# Fitting a minibinder to the surface of carboxylesterase NlhH

This site on carboxylesterase NlhH from Rhodobacterales poses a problem of mixed chemistry. Hydrophobic side chains lie among acidic residues and exposed loop backbone, so a binder must cover the greasy parts while compensating the polar groups for the water they lose.

Target sequence: MLYRGFSQDELEQEYSPRSMIGGDLTPYLDSYAALSAQHRAQMEVIGNVSYGDGTAQVLDFFPAKGAGAPLHVFIHGGYWQALSQNESAMMAPALVEAEQSFATLNYTLAPEARIGDMIEECRDALLWMAANAPDLGFDPSRITLSGHSAGAQLAAMVMATSADELARAGLRVRDVILISGVYDLEPISLTTVNDPLQLTPVEIHDLSPILHLPAPGPRYHVTVAERDTPEFIRQSRDYAELLRKAGHSVSFDLKKGMQHFDIIMHPGTFLPASQ

Starting 75-residue minibinder: MELTKDETKALLDAIAAFKQQGAEVRVEVKSKEDLDEVFKAAGYQWNPESPEMISLQNKLIKLYFKLRREEAARQ

Structure prediction before any mutation:
């Protein structure tokens, strides 16, 4: 028995979200790519904007119609080893229709980068946005940061490690939306997901959000799908409770009828009603 | 004499497409070092993240949003 009494097979299944949809995630990933490409073709967008000098250190920016709009920044998942901003623009129409600017980030994947490097890249993307807010026309005092799956872990760690630096740069993150995330890296290190990651004990300790809570300030929205695995649901519930006990404004929402992959195709199911 | 908003956007779109093409090219050269010299000489074409390209993209972003704001103010 490994983590929490799981066998190896049980742990692999619990940390493979595809186990809840019959094993084949390809139709969902194809939909991500097709929807994102459609949105880029139909909407105003500045694509592949470099925030650093690495080929993966790019973002796509979808400006709001009006001046001084809030900015929503999204960090994609893929277990730190897959996807890009190219498959991650599903939210763009809903956000721009709600008069928000939207940025969807990319970052250097494993094994070319460590998860710690990815956290720094996401921080650097936000710092780039801060420096360019006057030109891009969004209101840096009204930032939402969101992440899906592995991207939720990255978003949480950016807040835990970099919130003061972001604030000094002029960004105020008002909302953090964490979607079907992971917050304890230990069980992942015991599965084949770890093969390209090769997590060390130091990394598991330093990069698990459950061990490094941010200071209170933003409203936290921890969301997970009803058809996520029991371990994804537990991880989200436990993290939300840790945030609540530490004095954060936090909500926890189990989204009925959704699963790990389709939850981000329906942004109205997890975006706060802020109109 | 100056770029219009639409011309500036077209250049930004061209840069975005060039970066996308570069990211999708995954040529692994297993041949001799002579081919390394050929790729180095052509690397300017295949380096969408050169300091010059990043600088140009940043300048065009600033110009595009300036022109975008000016157009909105005239409405």
């Amino acid at each position: 028995m490994l983590y929490r009494g799981f066998s190896q097979d049980e742990l692999e299944q619990e940390y493979s979200p595809r186990s809840m949809i019959g094993g084949d995630l390809t139709p969902y990933l194809d939909s991500y790519a097709a929807l994102s490409a459609q949105h880029r073709a139909q909407m105003e967008v500045i694509g592949n904007v470099s925030y650093g000098d690495g080929t993966a250190q790019v973002l796509d920016f979808f400006p709001a119609k009006g001046a001084g709009a809030p900015l929503h920044v999204f960090i994609h998942g893929g277990y730190w080893q897959a996807l890009s901003q190219n498959e991650s623009a599903m939210m763009a129409p809903a956000l721009v229709e709600a008069e928000q600017s939207f940025a969807t980030l990319n970052y250097t994947l494993a094994p070319e980068a460590r998860i710690g490097d990815m956290i720094e890249e996401c921080r650097d993307a936000l710092l780039w946005m801060a420096a360019n807010a006057p030109d891009l026309g969004f209101d840096p005092s009204r930032i939402t940061l969101s992440g899906h799956s592995a991207g939720a872990q990255l978003a949480a760690m950016v807040m835990a490690t970099s919130a003061d630096e972001l604030a000094r740069a002029g960004l105020r993150v008002r909302d953090v939306i964490l979607i079907s995330g992971v917050y304890d890296l230990e069980p992942i290190s015991l599965t084949t997901v770890n093969d390209p990651l090769q997590l060390t004990p130091v990394e598991i300790h330093d990069l698990s959000p459950i061990l490094h809570l941010p200071a209170p300030g933003p409203r936290y929205h921890v969301t997970v799908a009803e058809r996520d695995t029991p371990e994804f649901i537990r991880q989200s519930r436990d993290y939300a409770e840790l945030l609540r006990k530490a004095g954060h404004s936090v909500s926890f929402d189990l989204k009925k009828g959704m699963q790990h992959f389709d939850i981000i195709m329906h942004p109205g199911t997890f975006l706060p009603a802020s109109q | 004499m100056e770029l219009t908003k639409d011309e500036t956007k077209a250049l930004l779109d061209a840069i975005a497409a060039f970066k996308q093409q570069g990211a999708e090219v995954r040529v692994e050269v297993k041949s001799k070092e002579d081919l390394d010299e050929v790729f180095k000489a052509a690397g300017y074409q295949w380096n969408p993240e050169s300091p010059e390209m990043i600088s140009l993209q940043n300048k065009l972003i600033k110009l595009y949003f300036k022109l975008r704001r000016e157009e909105a103010a005239r409405q």

All structures and outcomes here come from a structural model, so they are plausible predictions that no experiment has checked. Each candidate changes the binder and is compared with the running best, initially the starting design. Changes carry forward only when a candidate ranks better.

## Helix 3 and the loop before it

Candidate 1. Binder Asn58, on helix 3, grazes target Ser50 and Trp128. What does Asn58Val do?

Prediction: Computed binding is essentially unchanged. Valine only brushes target Trp128 and Asn132, apparently trading one marginal contact for another.

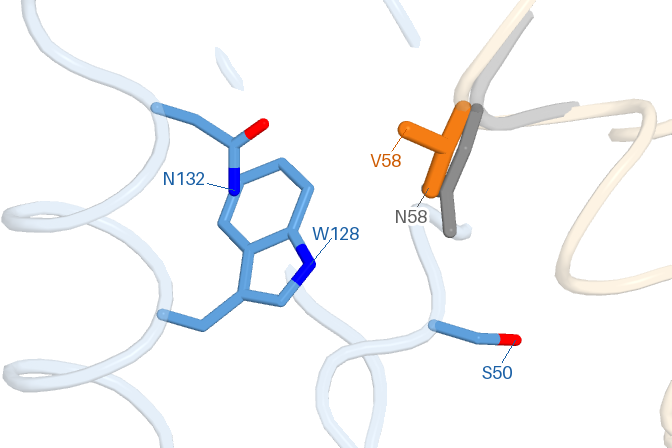
Asn58Val is shown with the old side chain in gray, the new one in orange, and target Ser50, Trp128 and Asn132 in blue. Throughout, dashed lines are the polar contacts of just the one model drawn; the text follows the consensus of the predictions, so the two can differ.

Candidate 2. Binder loop residue Glu49 rests against target Thr55. On helix 3, Lys62 forms a salt bridge with target Asp135, and Arg69 hydrogen-bonds to that residue's backbone. How does Glu49Asp/Lys62Ile/Arg69Gly fare?

Prediction: It ranks far worse, and the model cannot place the binder reliably. Losing both polar links to target Asp135 is a plausible cause, and glycine may weaken the helix, but the three effects cannot be separated.

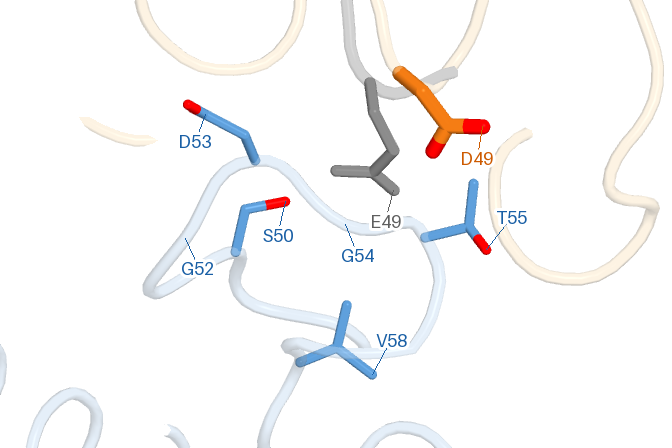
Glu49Asp is shown near target Ser50, Asp53 and Thr55.

Candidate 3. Binder Thr8, on helix 1, has no steady target contact, while Glu49 lies against target Thr55. What follows from Thr8Val/Glu49Asn?

Prediction: The pair is favored by the calculation and becomes the running best. Val8 also lacks a steady contact, and Asn49 skims target Ser50, Asp53, Gly54 and Thr55. Removing a negative charge near Asp53 may help, although neither change is tested alone.

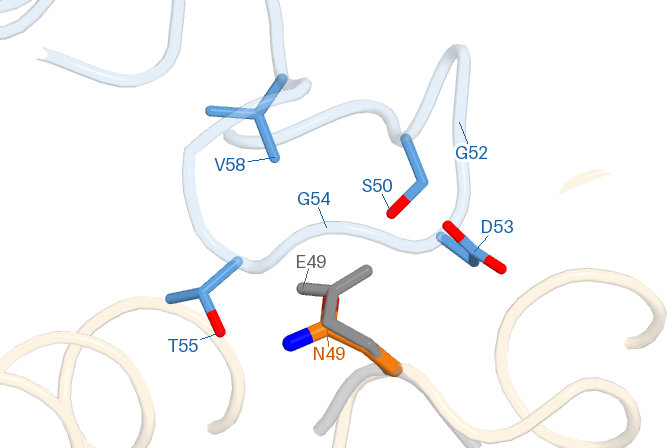
Glu49Asn is shown beside target Ser50, Asp53, Gly54 and Thr55.

## The helices and their surfaces

Candidate 4. Binder Glu28 on helix 1 and Glu33 on helix 2 make no lasting contact with the target. What is the effect of Glu28Leu/Glu33Ala?

Prediction: The ranking stays about level. Neither new side chain engages the target, which suggests that these two charges matter little to the interface.

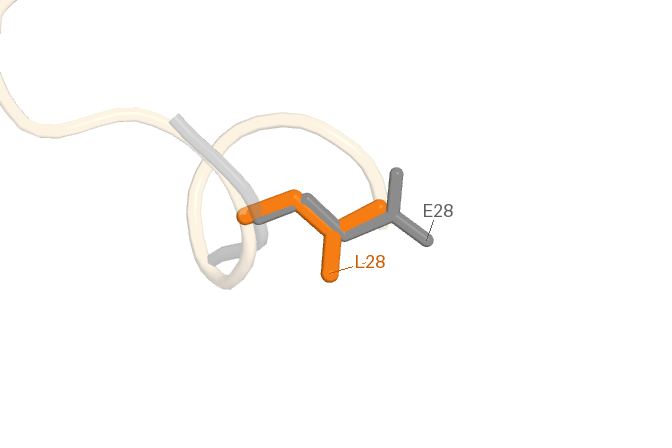
Glu28Leu is shown with no target residue close enough to draw.

Candidate 5. On binder helix 3, Ile61 contacts target Ile46 and Val49, while Phe65 nestles among target Ile46, Phe61, Pro63, Asp135 and Leu136. What happens with Ile61Leu/Phe65Ser?

Prediction: Computed binding goes down sharply, and no dependable bound arrangement emerges. Small, polar serine probably cannot replace an aromatic ring on this largely hydrophobic patch. Leucine's different branching may contribute too.

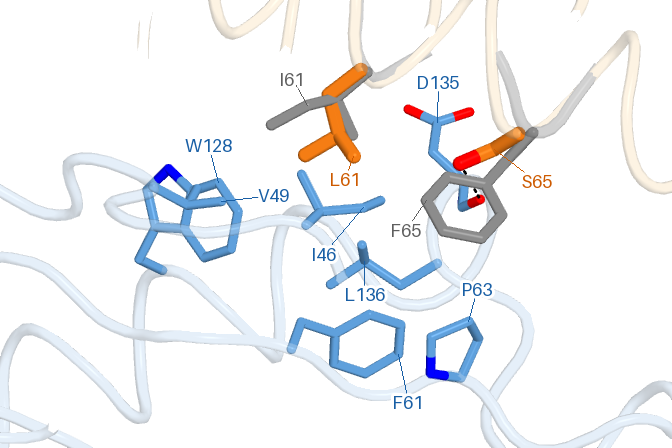
Ile61Leu/Phe65Ser is shown with target Ile46, Val49, Phe61, Pro63 and Leu136.

Candidate 6. Binder Ala16, on helix 1, sits against target Gly47 and makes a backbone hydrogen bond to target Asn48. Binder Asn49 lightly touches the target loop around Asp53. Where does Ala16Ile/Asn49Asp rank?

Prediction: It ranks far worse. Ile16 contacts target Asn48 and Val49, and Asp49 has no steady partner. Binder Gln20 and Gln57 gain packing against target Asn48 and Ser50, respectively, but binder Lys19 and Ile54 lose theirs with those residues, and Gln20 loses its hydrogen bond to target Asn86. Bulk at position 16 may shift the helix, while aspartate may be repelled by target Asp53.

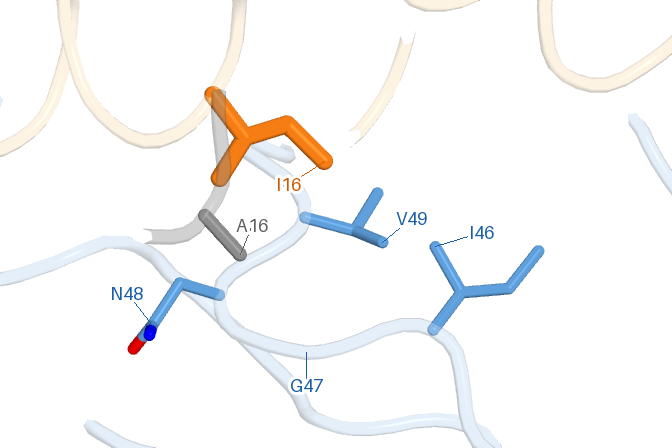
Ala16Ile is shown against target Ile46, Gly47, Asn48 and Val49.

## Around target Trp128 and Thr55

Candidate 7. Binder Asn58 still only just reaches target Ser50 and Trp128. What does the longer amide of Asn58Gln do?

Prediction: The calculation has no clear preference. Gln58 settles against target Trp128, but the fuller contact seems to add little, and asparagine stays.

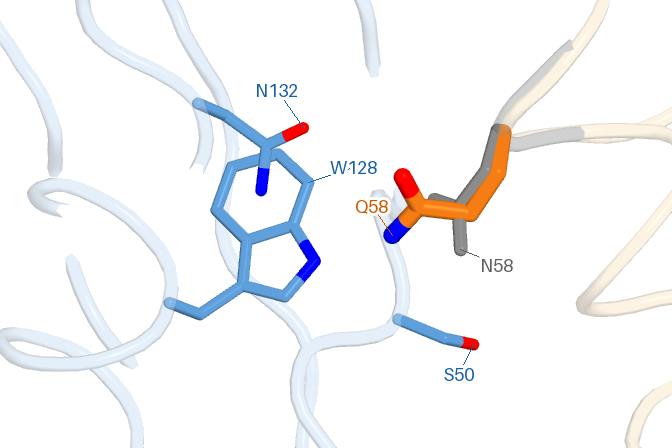
Asn58Gln is shown with target Ser50, Trp128 and Asn132.

Candidate 8. Binder Asn49 makes glancing contact with target Ser50, Asp53, Gly54 and Thr55. How does Asn49Phe compare?

Prediction: Computed binding goes up, and Phe49 joins the running best. Its ring lies against target Thr55, and this single change can take the credit. Phenylalanine likely offers the packing that the original glutamate had, without bringing a negative charge near target Asp53.

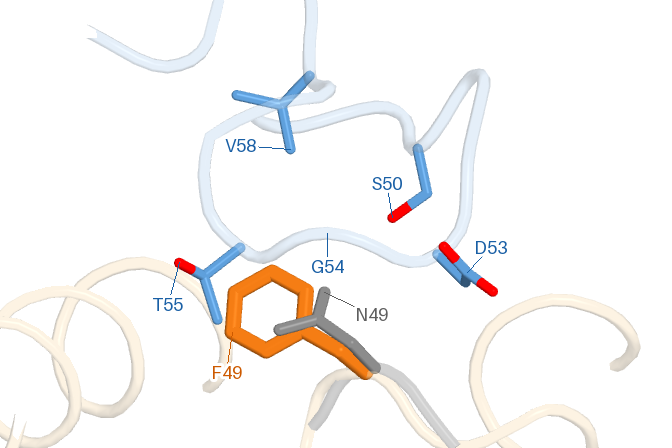
Asn49Phe is shown beside target Asp53, Gly54 and Thr55.

Candidate 9. Binder Asn58 keeps its faint contacts with target Ser50 and Trp128. What comes of Asn58Tyr?

Prediction: It ranks about the same. Tyr58 presses against both target residues, hydrogen-bonding to Trp128 and to the backbone of Ser50. The contacts do not explain the flat result, though new hydrogen bonds may merely replace those made with water.

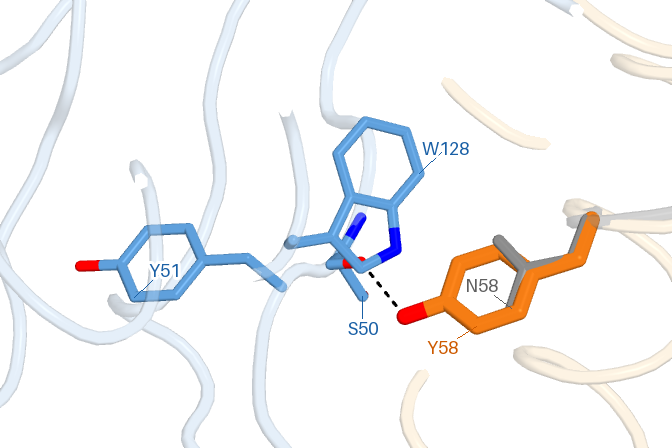
Asn58Tyr is shown with target Ser50, Tyr51 and Trp128.

Candidate 10. Binder Asn58 brushes target Ser50 and Trp128 as before. What does Asn58Gln do now that the binder carries Phe49?

Prediction: Computed binding again holds steady, so the change is not kept. Gln58 both contacts and hydrogen-bonds to target Trp128, perhaps gaining only enough to pay for restraining and dehydrating a flexible side chain.

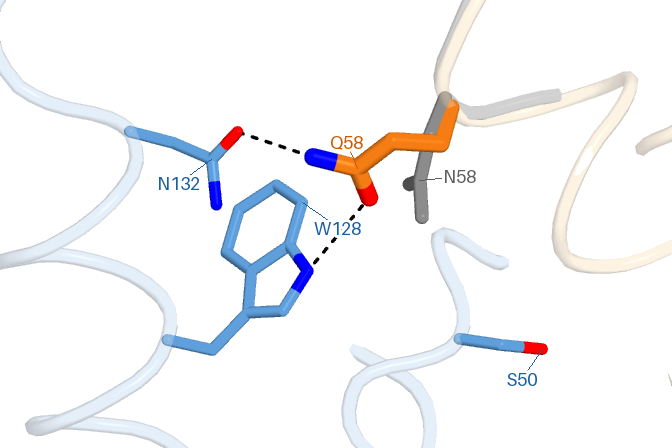
Asn58Gln is shown near target Ser50, Trp128 and Asn132.

## Along the target's loops

Candidate 11. Binder Ala16 meets target Gly47 and Asn48. Binder Tyr64, on helix 3, hydrogen-bonds to target Glu44 and leans on target Ile46. How does Ala16Leu/Tyr64Arg fare?

Prediction: The calculation strongly disfavors it. Leu16 contacts target Gly47 and Asn48, while Arg64 forms a salt bridge with target Glu44 and still touches Ile46. Binder Lys19 gains a hydrogen bond to the target's Asn48 backbone, but binder Lys9 loses its hold on target Val45 and Ile46, and binder Gln20 loses target Asn86. As in candidate 6, a larger residue at position 16 may displace helix 1, though neither candidate isolates that change.

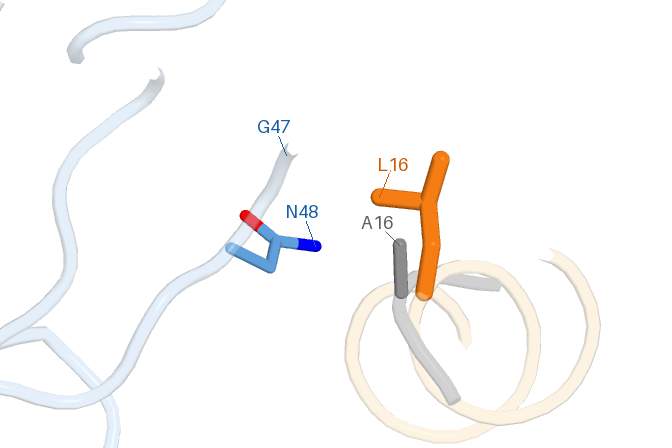
Ala16Leu is shown against target Gly47 and Asn48.

Candidate 12. Binder loop residue Trp46 has no persistent target contact. What does Trp46Phe do?

Prediction: The ranking hardly moves. Phe46 also stays off the target, and the smaller ring presumably serves the loop about as well.

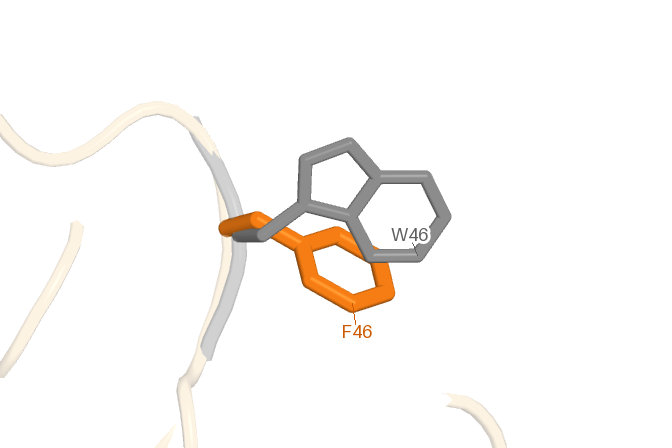
Trp46Phe is shown with no target residue within drawing distance.

Candidate 13. Binder Arg26, on helix 1, has no steady target partner. On helix 3, Gln57 touches target Val49 and hydrogen-bonds to the backbone of target Asn48 and Ser50, while Asn58 grazes target Ser50 and Trp128. What follows from Arg26Gln/Gln57Leu/Asn58Thr?

Prediction: Computed binding goes down. Gln26 hydrogen-bonds to target Thr55, Leu57 retains only the contact with target Val49, and Thr58 skims target Asn132. Binder Ile54 also loses its packing against target Asp53. The likeliest cost among the three changes is leucine's inability to replace glutamine's hydrogen bonds to the exposed backbone.

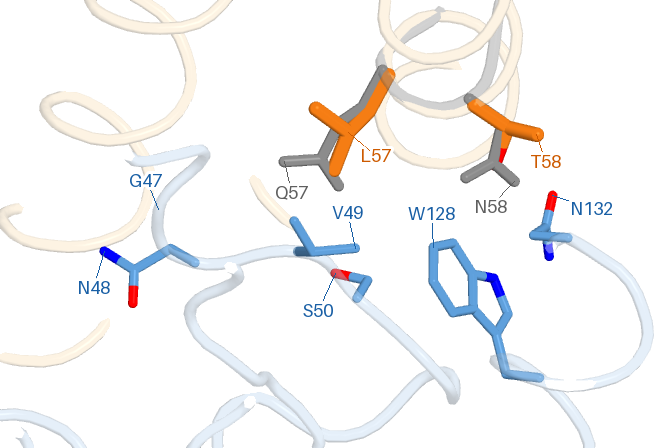
Gln57Leu/Asn58Thr is shown with target Asn48, Val49, Ser50, Trp128 and Asn132.

Candidate 14. Binder Val27 on helix 1 and Asp34 on helix 2 lack steady target contacts, and Asn58 lightly meets target Ser50 and Trp128. Where does Val27Lys/Asp34Glu/Asn58Gln rank?

Prediction: It ranks better and becomes the running best. Lys27 and Glu34 remain off the target, while Gln58 lies against target Trp128 and hydrogen-bonds to both it and Asn132. Binder Lys32 gains a salt bridge with target Asp53. Since Asn58Gln alone is twice neutral, the gain probably depends on one or both of the other changes, perhaps through an adjustment of helix 2.

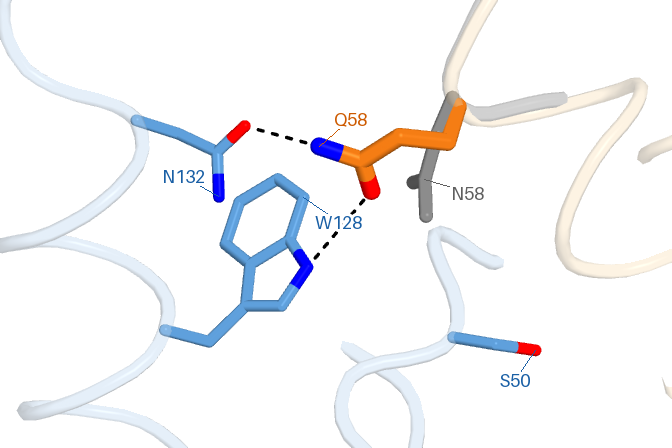
Asn58Gln is shown beside target Ser50, Trp128 and Asn132.

Candidate 15. Binder Leu35, on helix 2, brushes target Thr55. Binder Lys62 rests against target Asp135, whose backbone accepts a hydrogen bond from binder Arg69. What happens with Leu35Lys/Lys62Tyr/Arg69Glu?

Prediction: This combination is disfavored by the calculation. Lys35 hydrogen-bonds to the backbone of target Asp53 and Tyr62 maintains contact with target Asp135, but Glu69 finds no partner. Replacing two positive residues near Asp135 with a neutral and a negative one may outweigh the added bond.

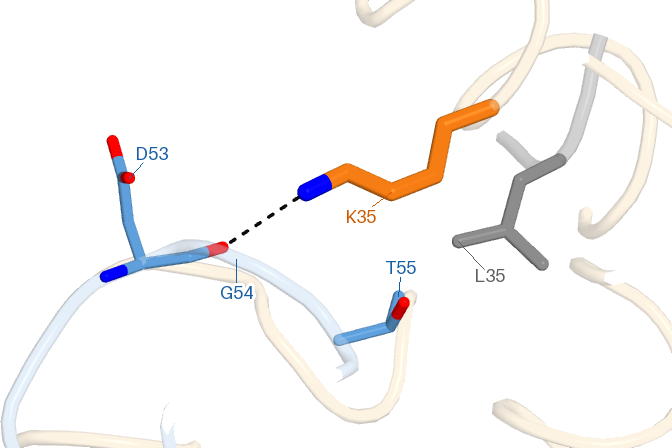
Leu35Lys is shown near target Asp53, Gly54 and Thr55.

## The whole interface

Candidate 14 is the best overall. It carries Thr8Val/Val27Lys/Asp34Glu/Glu49Phe/Asn58Gln, ranks far better than the starting design, and has a confidently predicted interface.

Final sequence: MELTKDEVKALLDAIAAFKQQGAEVRKEVKSKEELDEVFKAAGYQWNPFSPEMISLQQKLIKLYFKLRREEAARQ

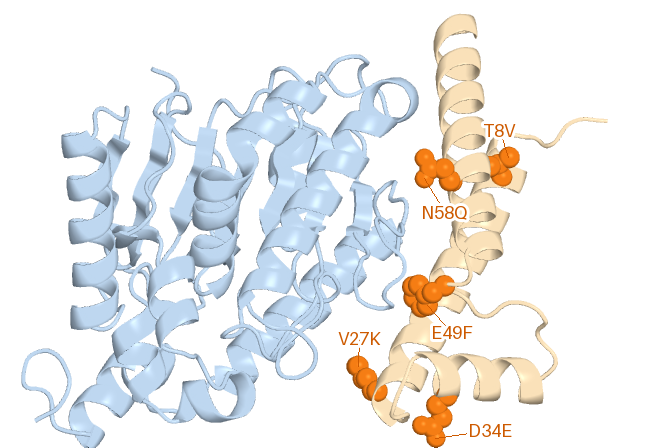
The final complex is shown with the target in pale blue, the binder in pale orange, and side chains that differ from the start as orange spheres.

The predictions favor a hydrophobic center, with binder Leu12, Ile61, Tyr64 and Phe65 gathered around target Ile46. Beside it, they favor a small residue at binder position 16 and an amide at 57 that can bond to the target's backbone. Binder Lys9, Lys19 and Gln20 add hydrogen bonds, while positive side chains at 32, 62, 68 and 69 meet the target's acidic residues. In the final model, binder Arg26 also pairs with target Glu112.

The clearest single gain is phenylalanine at binder position 49, against target Thr55. Position 58 tolerates valine, glutamine or tyrosine, none of which helps alone. The warnings are less certain because they come from combined changes: the predictions favor avoiding bulk at binder position 16, an acid at 49, loss of the amide at 57, a small polar residue at 65, and removal of the positive residues facing target Asp135.